The binder covered a surface of the RNA 2',3'-cyclic phosphodiesterase from Fervidicoccus fontis made of strands and loops, where lysines and arginines lay among aromatic, aliphatic and acidic side chains. All structures and binding effects described here were computed, not measured.

Target sequence: MAIEVNDPNVVSKIINIEEQMLSLKVPMKVVEKENLHITLAFIGEISEDTLQDAIEAIKEIEHTKIKAKLKGIGAFPNSNSPRVVWIGVDDKASISIMELYKKVSSSLVAHKVPFEREKDFTPHLTIARIKGRENIKRLASFINEFSSIEIGEVVFDKLKLKKSTLTPKGPIYDDILSKDLREG

Starting minibinder, 93 residues: MTLFDRVVRRLFGRDRVIRRRGRRYDFAVARRDGLFVVLRHRYDDPDSPVRIYPLDSFDALFDAFMSDDHPRYVGDFSDDDIDFFRDAFEELQ

Predicted starting complex, target first:
Amino acid sequence: MAIEVNDPNVVSKIINIEEQMLSLKVPMKVVEKENLHITLAFIGEISEDTLQDAIEAIKEIEHTKIKAKLKGIGAFPNSNSPRVVWIGVDDKASISIMELYKKVSSSLVAHKVPFEREKDFTPHLTIARIKGRENIKRLASFINEFSSIEIGEVVFDKLKLKKSTLTPKGPIYDDILSKDLREG
Amino acid sequence: MTLFDRVVRRLFGRDRVIRRRGRRYDFAVARRDGLFVVLRHRYDDPDSPVRIYPLDSFDALFDAFMSDDHPRYVGDFSDDDIDFFRDAFEELQ
Repeated sequence: MAIEVNDPNVVSKIINIEEQMLSLKVPMKVVEKENLHITLAFIGEISEDTLQDAIEAIKEIEHTKIKAKLKGIGAFPNSNSPRVVWIGVDDKASISIMELYKKVSSSLVAHKVPFEREKDFTPHLTIARIKGRENIKRLASFINEFSSIEIGEVVFDKLKLKKSTLTPKGPIYDDILSKDLREG
Repeated sequence: MTLFDRVVRRLFGRDRVIRRRGRRYDFAVARRDGLFVVLRHRYDDPDSPVRIYPLDSFDALFDAFMSDDHPRYVGDFSDDDIDFFRDAFEELQ
């Protein structure tokens, strides 16, 4: 389950950051503009019956739209050994996304939908995944330089359930259900 | 003989197979019918199934194994695992 970033001006700034990272010549895969999102729950491989339970779980979730300032570049596990590069959110938005995460988690548990649970959930927008260690110090320096960059504001207005299917070319994703969040 | 060893023999038989034990998984890869067929098995859970990934490229493997936005998957598919698979796919070309 995820909330997506769709604002054209913010998306354009994120793509510019990804192009700057690509110029560092570090082996990486950047996230396509159509796939920019914050993941709230990863459900994994599921049966058709479990998919119906997930659909019912998402329908029950009630939350207002979340206004967020996207800011700061970080990495997992850390900026000196980056494997996943991400953009953060402001503290107020982080609290609101955490509330939505807890509602999503509670609804999935109530509907007996297994998912990957995260004790220390931190809202983040993944922008690149690192494929190798060539020139990695250049990326570490980049992340540290932009650790406080302000990207812009977005409004998260939809909660989405997506399905992945593995093909020889990799996973493909289909939208199953999109639930509108309410006006604040 | 482990479940993983049996599956490797059943699927790949006399094919050249390149194997690795990572942090939580046994891996095997062979070239079959124009595809890279990758096996993955969580060896610390004897009841876990052997997963089969028929893929056409290393990029497809990377997308399959790194497709989750869950931050803990970084540890389960390490830098050394990535290097292993890059080298294995190149060798099996």

Substitutions were made in the binder, and each mutant was compared with the parent, the best design up to that point.

## Mutant 1

Tyr53Phe, Leu55Arg, Asp68Trp and Pro71Tyr together were predicted to impair binding severely. In the parent, Tyr53 lay against the target's Leu166, Asp68 against its Phe42, and Pro71 against its Phe76 and Glu118. The mutant could not be placed reliably, so the cause remained unclear. The starting design stayed the parent.

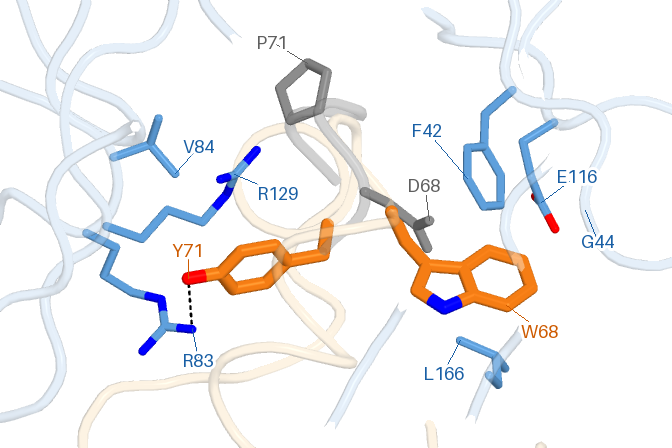
Asp68Trp and Pro71Tyr with target Phe42, Val84 and Arg129, showing old side chains in gray, new ones in orange and target residues in blue. These views use one predicted model apiece and draw its polar contacts as dashes; a bond that most other predictions lack is treated as absent in the text.

## Mutant 2

His70Ser, Val74Ala, Phe77Val and Asp79Phe were predicted to improve binding. Asp79, in helix 4, had formed salt bridges with the target's Arg83 and Arg133. Phe79 instead packed against both arginines and neighbors including Pro82 and Ile130. Ser70 gained a hydrogen bond to target Glu118, Ala74 traded contact with Arg83 for Phe76 and Val84, and Val77 kept its backbone hydrogen bond to Arg83. Broader packing may have outweighed the lost charge pairs, though no substitution was isolated. This mutant became the parent.

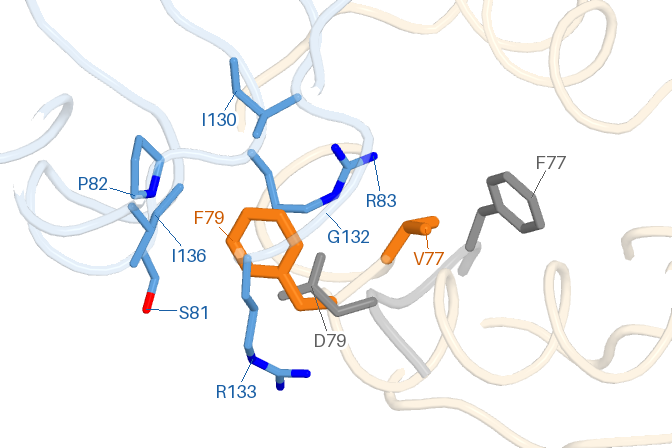
Asp79Phe and Phe77Val with target Pro82, Arg83, Ile130 and Arg133.

## Mutant 3

Arg51Tyr with Asp59Leu was predicted to diminish binding. Arg51, in strand 4, had paired with the target's Glu116, and Asp59, in helix 2, with its Lys131. Tyr51 rested on Phe42 and Glu116, while Leu59 hardly reached Lys131. The new packing apparently could not replace the salt bridges, and the parent was kept.

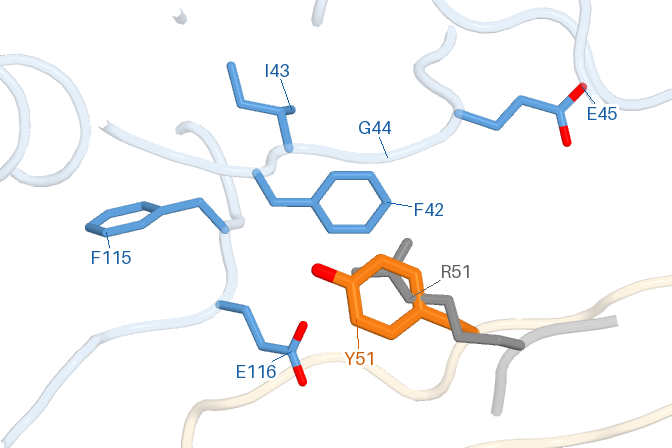
Arg51Tyr with target Phe42, Glu45 and Glu116.

## Mutant 4

Leu55Met and Phe65Met were predicted to boost binding. Leu55, in strand 4, had only grazed the target's Thr167 and Pro168, whereas the flexible Met55 settled against Leu166, which binder Tyr53 released. Position 65 made no lasting target contact in either form. The hydrophobic fit of Met55 was a plausible, unproven explanation. Both methionines were carried forward.

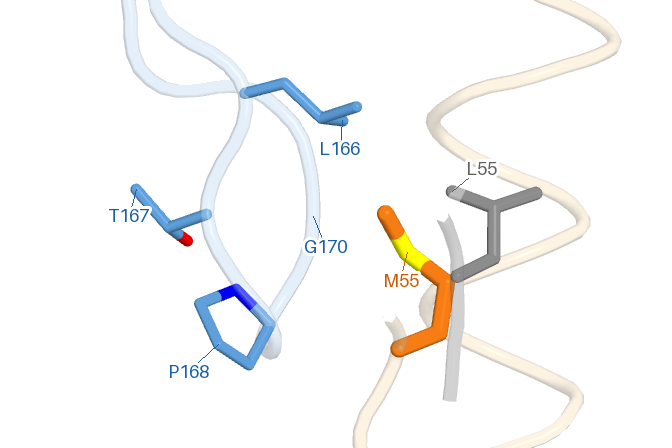
Leu55Met with target Leu166, Thr167 and Pro168.

## Mutant 5

The pair Pro71Ile and Phe79Ser was predicted to impair binding. Ile71, in helix 3, lost the proline's contact with target Val84. Phe79 had spanned the target's Arg83 and Ile130 through Arg133, but the small, polar serine reached only Arg133, probably leaving that patch poorly covered. Neither substitution was kept.

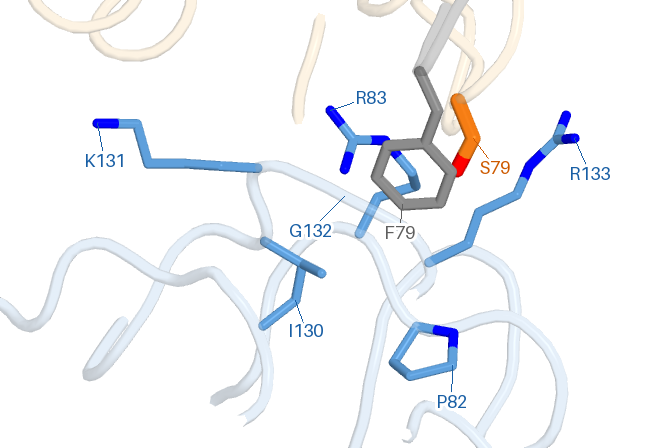
Phe79Ser with target Arg83, Ile130 and Arg133.

## Mutant 6

Asp56Glu combined with Pro71Phe was predicted to diminish binding. Glu56 preserved the binder loop's backbone hydrogen bond with target Pro168, but merely packed against Lys169 where aspartate had formed a salt bridge. Keeping the charge had not kept the pairing, perhaps because glutamate is longer. Phe71 scarcely touched the target's Val84, which proline had packed against. The parent stood.

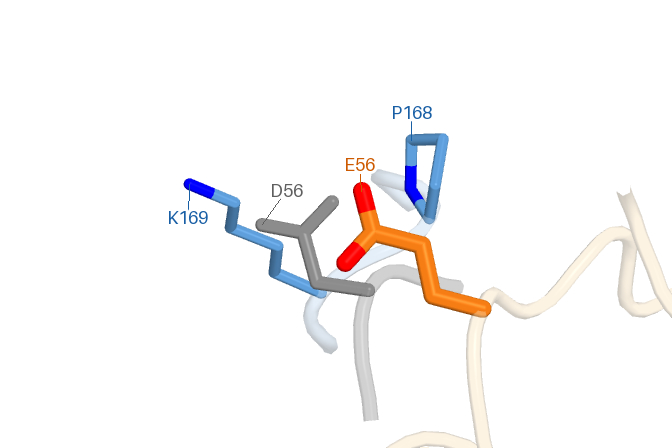
Asp56Glu with target Pro168 and Lys169.

## Mutant 7

Ser78Ala and Phe79Tyr were predicted to leave binding about unchanged. Loop position 78 only brushed target Arg83 before and after. Tyr79 still lay against the target's Arg83 and Arg133, exchanging Ile130 and Lys131 for Ser81, Ile136 and a hydrogen bond to the Pro82 backbone. The site seemed to accept either ring, and the parent was retained.

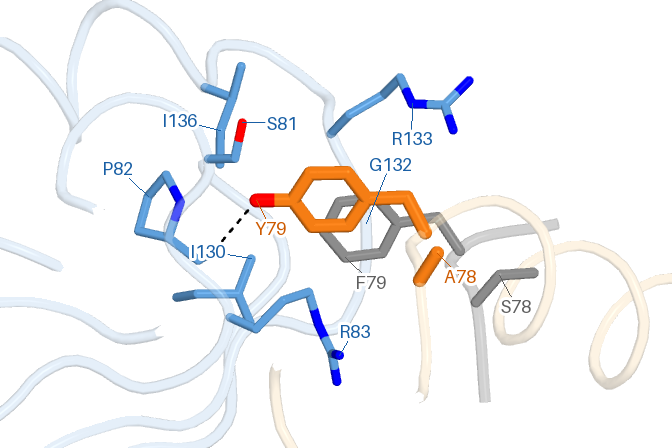
Phe79Tyr and Ser78Ala with target Pro82, Arg83, Arg133 and Ile136.

## Mutant 8

Together, Pro54His and Pro71Phe were predicted to impair binding. Position 54, in strand 4, remained at the fringe of the target's Thr167 and Pro168. Phe71 gave up target Val84 and only skimmed Phe76, so its extra bulk again brought no firm packing. Binder Asp69 also lay near the like-charged target Glu116, a possible source of repulsion. The mutant was discarded.

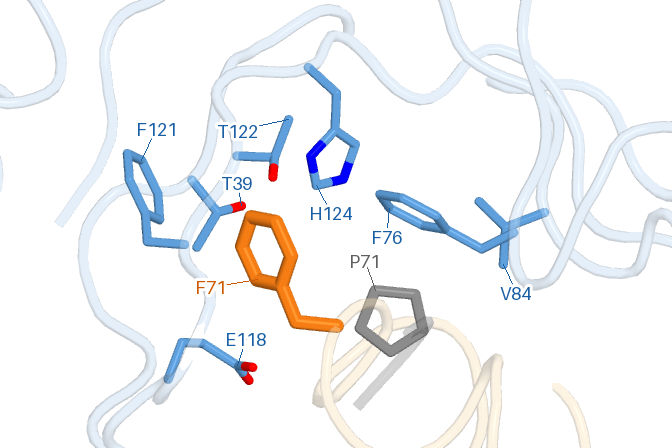
Pro71Phe with target Phe76, Val84 and Glu118.

## Mutant 9

Phe62Glu and Tyr73Val were predicted to diminish binding. From helix 2, Phe62 had packed against the target's Lys29, Arg129 and Lys131. Glu62 kept only Lys131, forming a salt bridge while binder Asp59 lost its own to that lysine. Packing thus seemed to have been sacrificed merely to relocate a charge pair. Position 73 had no persistent target contact either way. The parent remained.

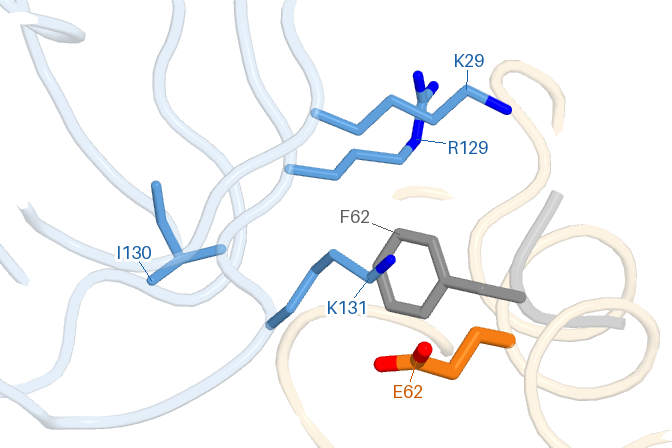
Phe62Glu with target Lys29, Arg129 and Lys131.

## Mutant 10

Thr2Ser and Tyr25Phe were predicted to improve binding. Neither position, one near the amino terminus and the other in strand 2, held a contact with the target before or after. Binder Arg72 gained a hydrogen bond to target Thr122, but the contacts did not explain how these substitutions helped. This became the new parent.

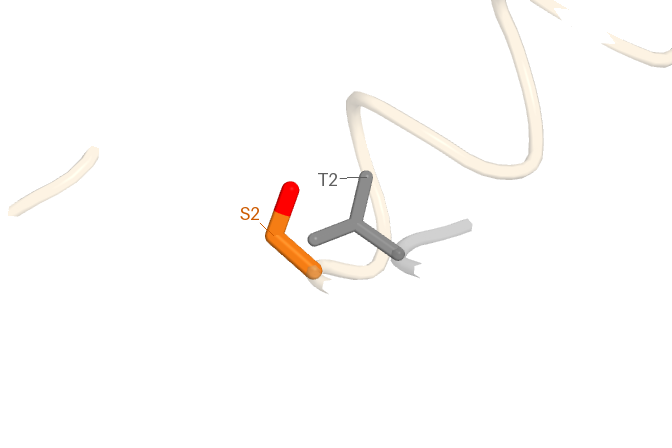
Thr2Ser, with no target residue near enough to draw.

## Mutant 11

Asp56Leu with Gly75Asp was predicted to impair binding. Leu56 kept the backbone hydrogen bond to target Pro168 but, being uncharged, could only pack against Lys169. Asp75, in helix 3, lost the glycine's faint contact with target Arg83, and binder Pro71 left target Val84. The missing salt bridge probably contributed, and both substitutions were dropped.

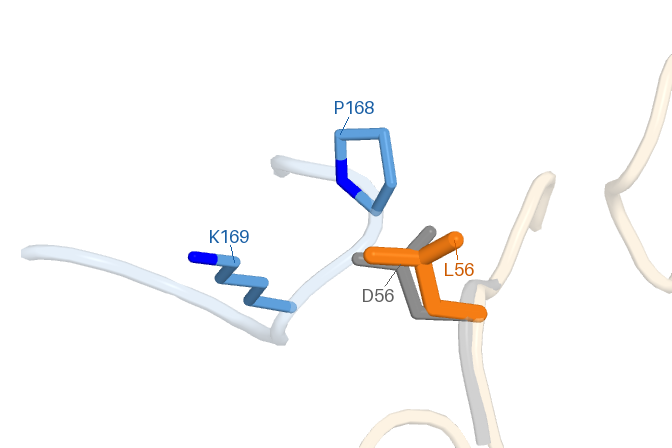
Asp56Leu with target Pro168 and Lys169.

## Mutant 12

Pro71Lys and Phe79Met were predicted to boost binding. Lys71 kept the proline's contact with target Phe76 but not Val84. Met79 covered the target's Arg83, Ile130, Gly132 and Arg133, relinquishing Lys131, which suggested that this patch did not require a ring. Elsewhere, binder Met66 gained a backbone hydrogen bond to target Arg129, and binder Asp68 met target Phe42. The individual contributions could not be separated, and the mutant became the parent.

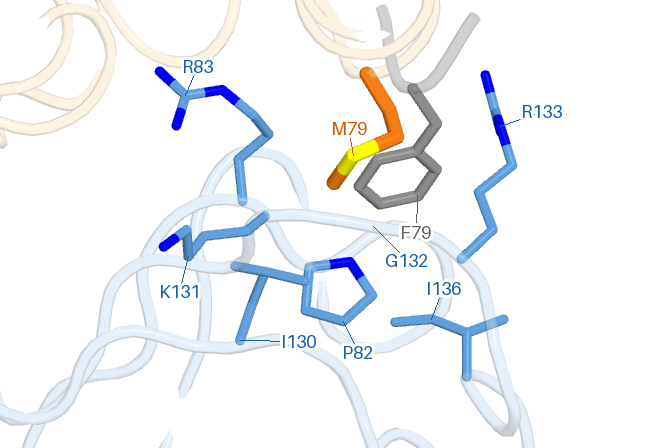
Phe79Met with target Arg83, Ile130, Gly132 and Arg133.

## Mutant 13

Pro54Lys and Ala64Lys were predicted to diminish binding sharply. Lys54, like proline, stayed marginal to the target's Thr167 and Pro168, while Lys64, in helix 2, pressed on Leu166, which alanine had hardly touched. Binder Asp69 lost target Val84 and its backbone hydrogen bond to His124. Added positive charge near this lysine-bearing surface may have unsettled the fit. The parent was kept.

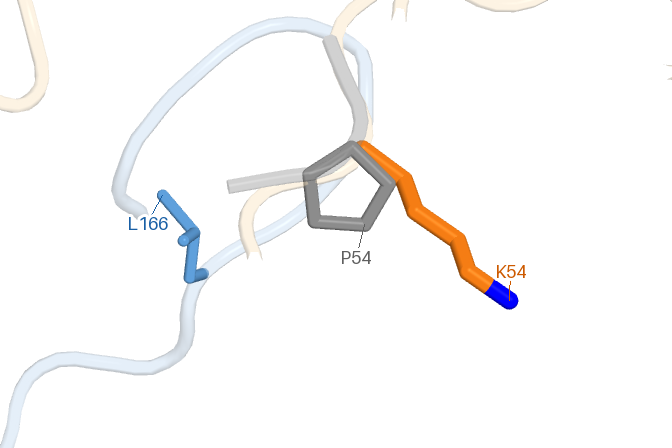
Pro54Lys with target Leu166.

## Mutant 14

Asp69Tyr with Asp80Gln was predicted to impair binding greatly. From its loop, Asp69 had formed a salt bridge with the target's Arg129, hydrogen-bonded to Thr126 and, through the backbone, His124, and packed against Val84. Tyr69 kept none of this, suggesting that the site suited a small acid. Gln80, in helix 4, also lost the salt bridge to target Arg133. Both aspartates were retained.

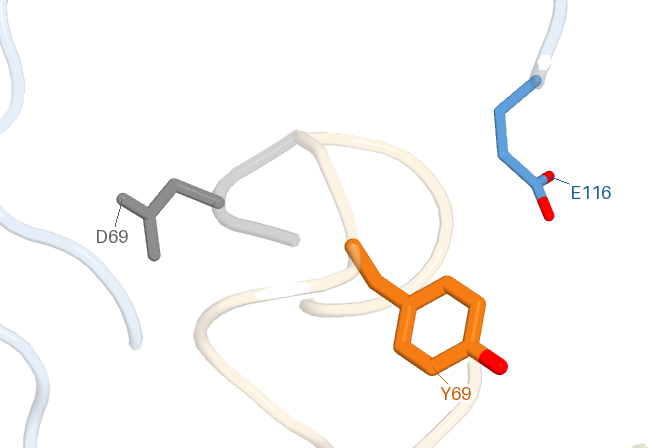
Asp69Tyr with target Glu116, the old binder superimposed on the new pose.

## Mutant 15

Asp56Phe and Phe58Val were predicted to diminish binding markedly. Phe56 kept the backbone hydrogen bond to target Pro168 but, like glutamate and leucine, formed no salt bridge with Lys169. Val58, in helix 2, lost a slight contact with target Lys131. Binder Asp69 also lost contacts with the target's Val84, His124 and Thr126, hinting at a wider disturbance. The parent was unchanged.

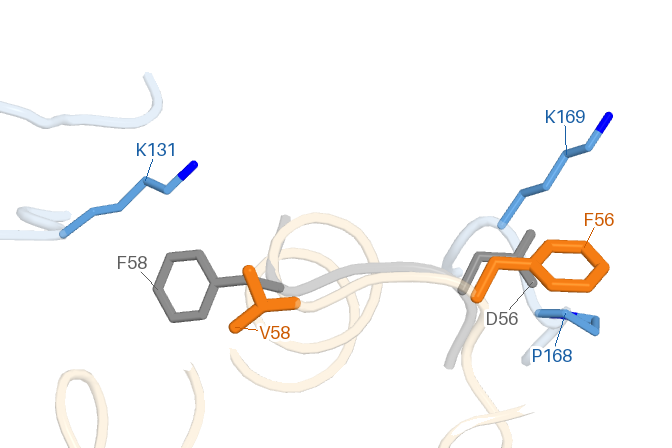
Asp56Phe and Phe58Val with target Lys131, Pro168 and Lys169.

## The resulting design

Mutant 12 was the best overall, with a confidently modelled interface and predicted binding far better than at the start. It carried Thr2Ser, Tyr25Phe, Leu55Met, Phe65Met, His70Ser, Pro71Lys, Val74Ala, Phe77Val and Asp79Met.

Final sequence: MSLFDRVVRRLFGRDRVIRRRGRRFDFAVARRDGLFVVLRHRYDDPDSPVRIYPMDSFDALFDAMMSDDSKRYAGDVSMDDIDFFRDAFEELQ

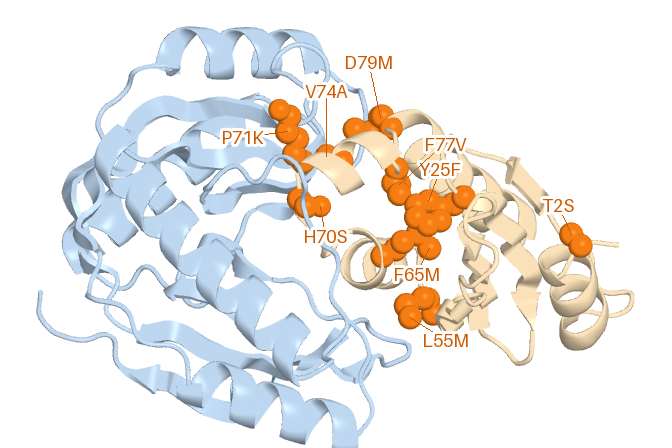
The final complex, with the target pale blue, the binder pale orange and side chains that differ from the start as orange spheres.

## What the target wanted

Substitutions always came in groups, so these preferences were inferences. The predictions favored aspartates at binder positions 56, 59, 69 and 80, facing the target's Lys169, Lys131, Arg129 and Arg133, respectively. They also favored Met55 against target Leu166, Phe62 across target Arg129 to Lys131, and a large, mostly nonpolar side chain (methionine, phenylalanine or tyrosine) at 79, against target Arg83 and Arg133. Binder Lys71 and Ala74 covered target Phe76, and backbone hydrogen bonds from binder positions 56, 66, 69 and 77 helped secure the modelled interface.

The predictions disfavored mutants that replaced those aspartates, even with glutamate at 56, or that placed serine at 79, glutamate at 62, an aromatic residue or isoleucine at 71, or lysines at 54 and 64. On this basic surface, they favored acids where these paired precisely, and nonpolar side chains where the long stems of lysine and arginine offered something to pack against.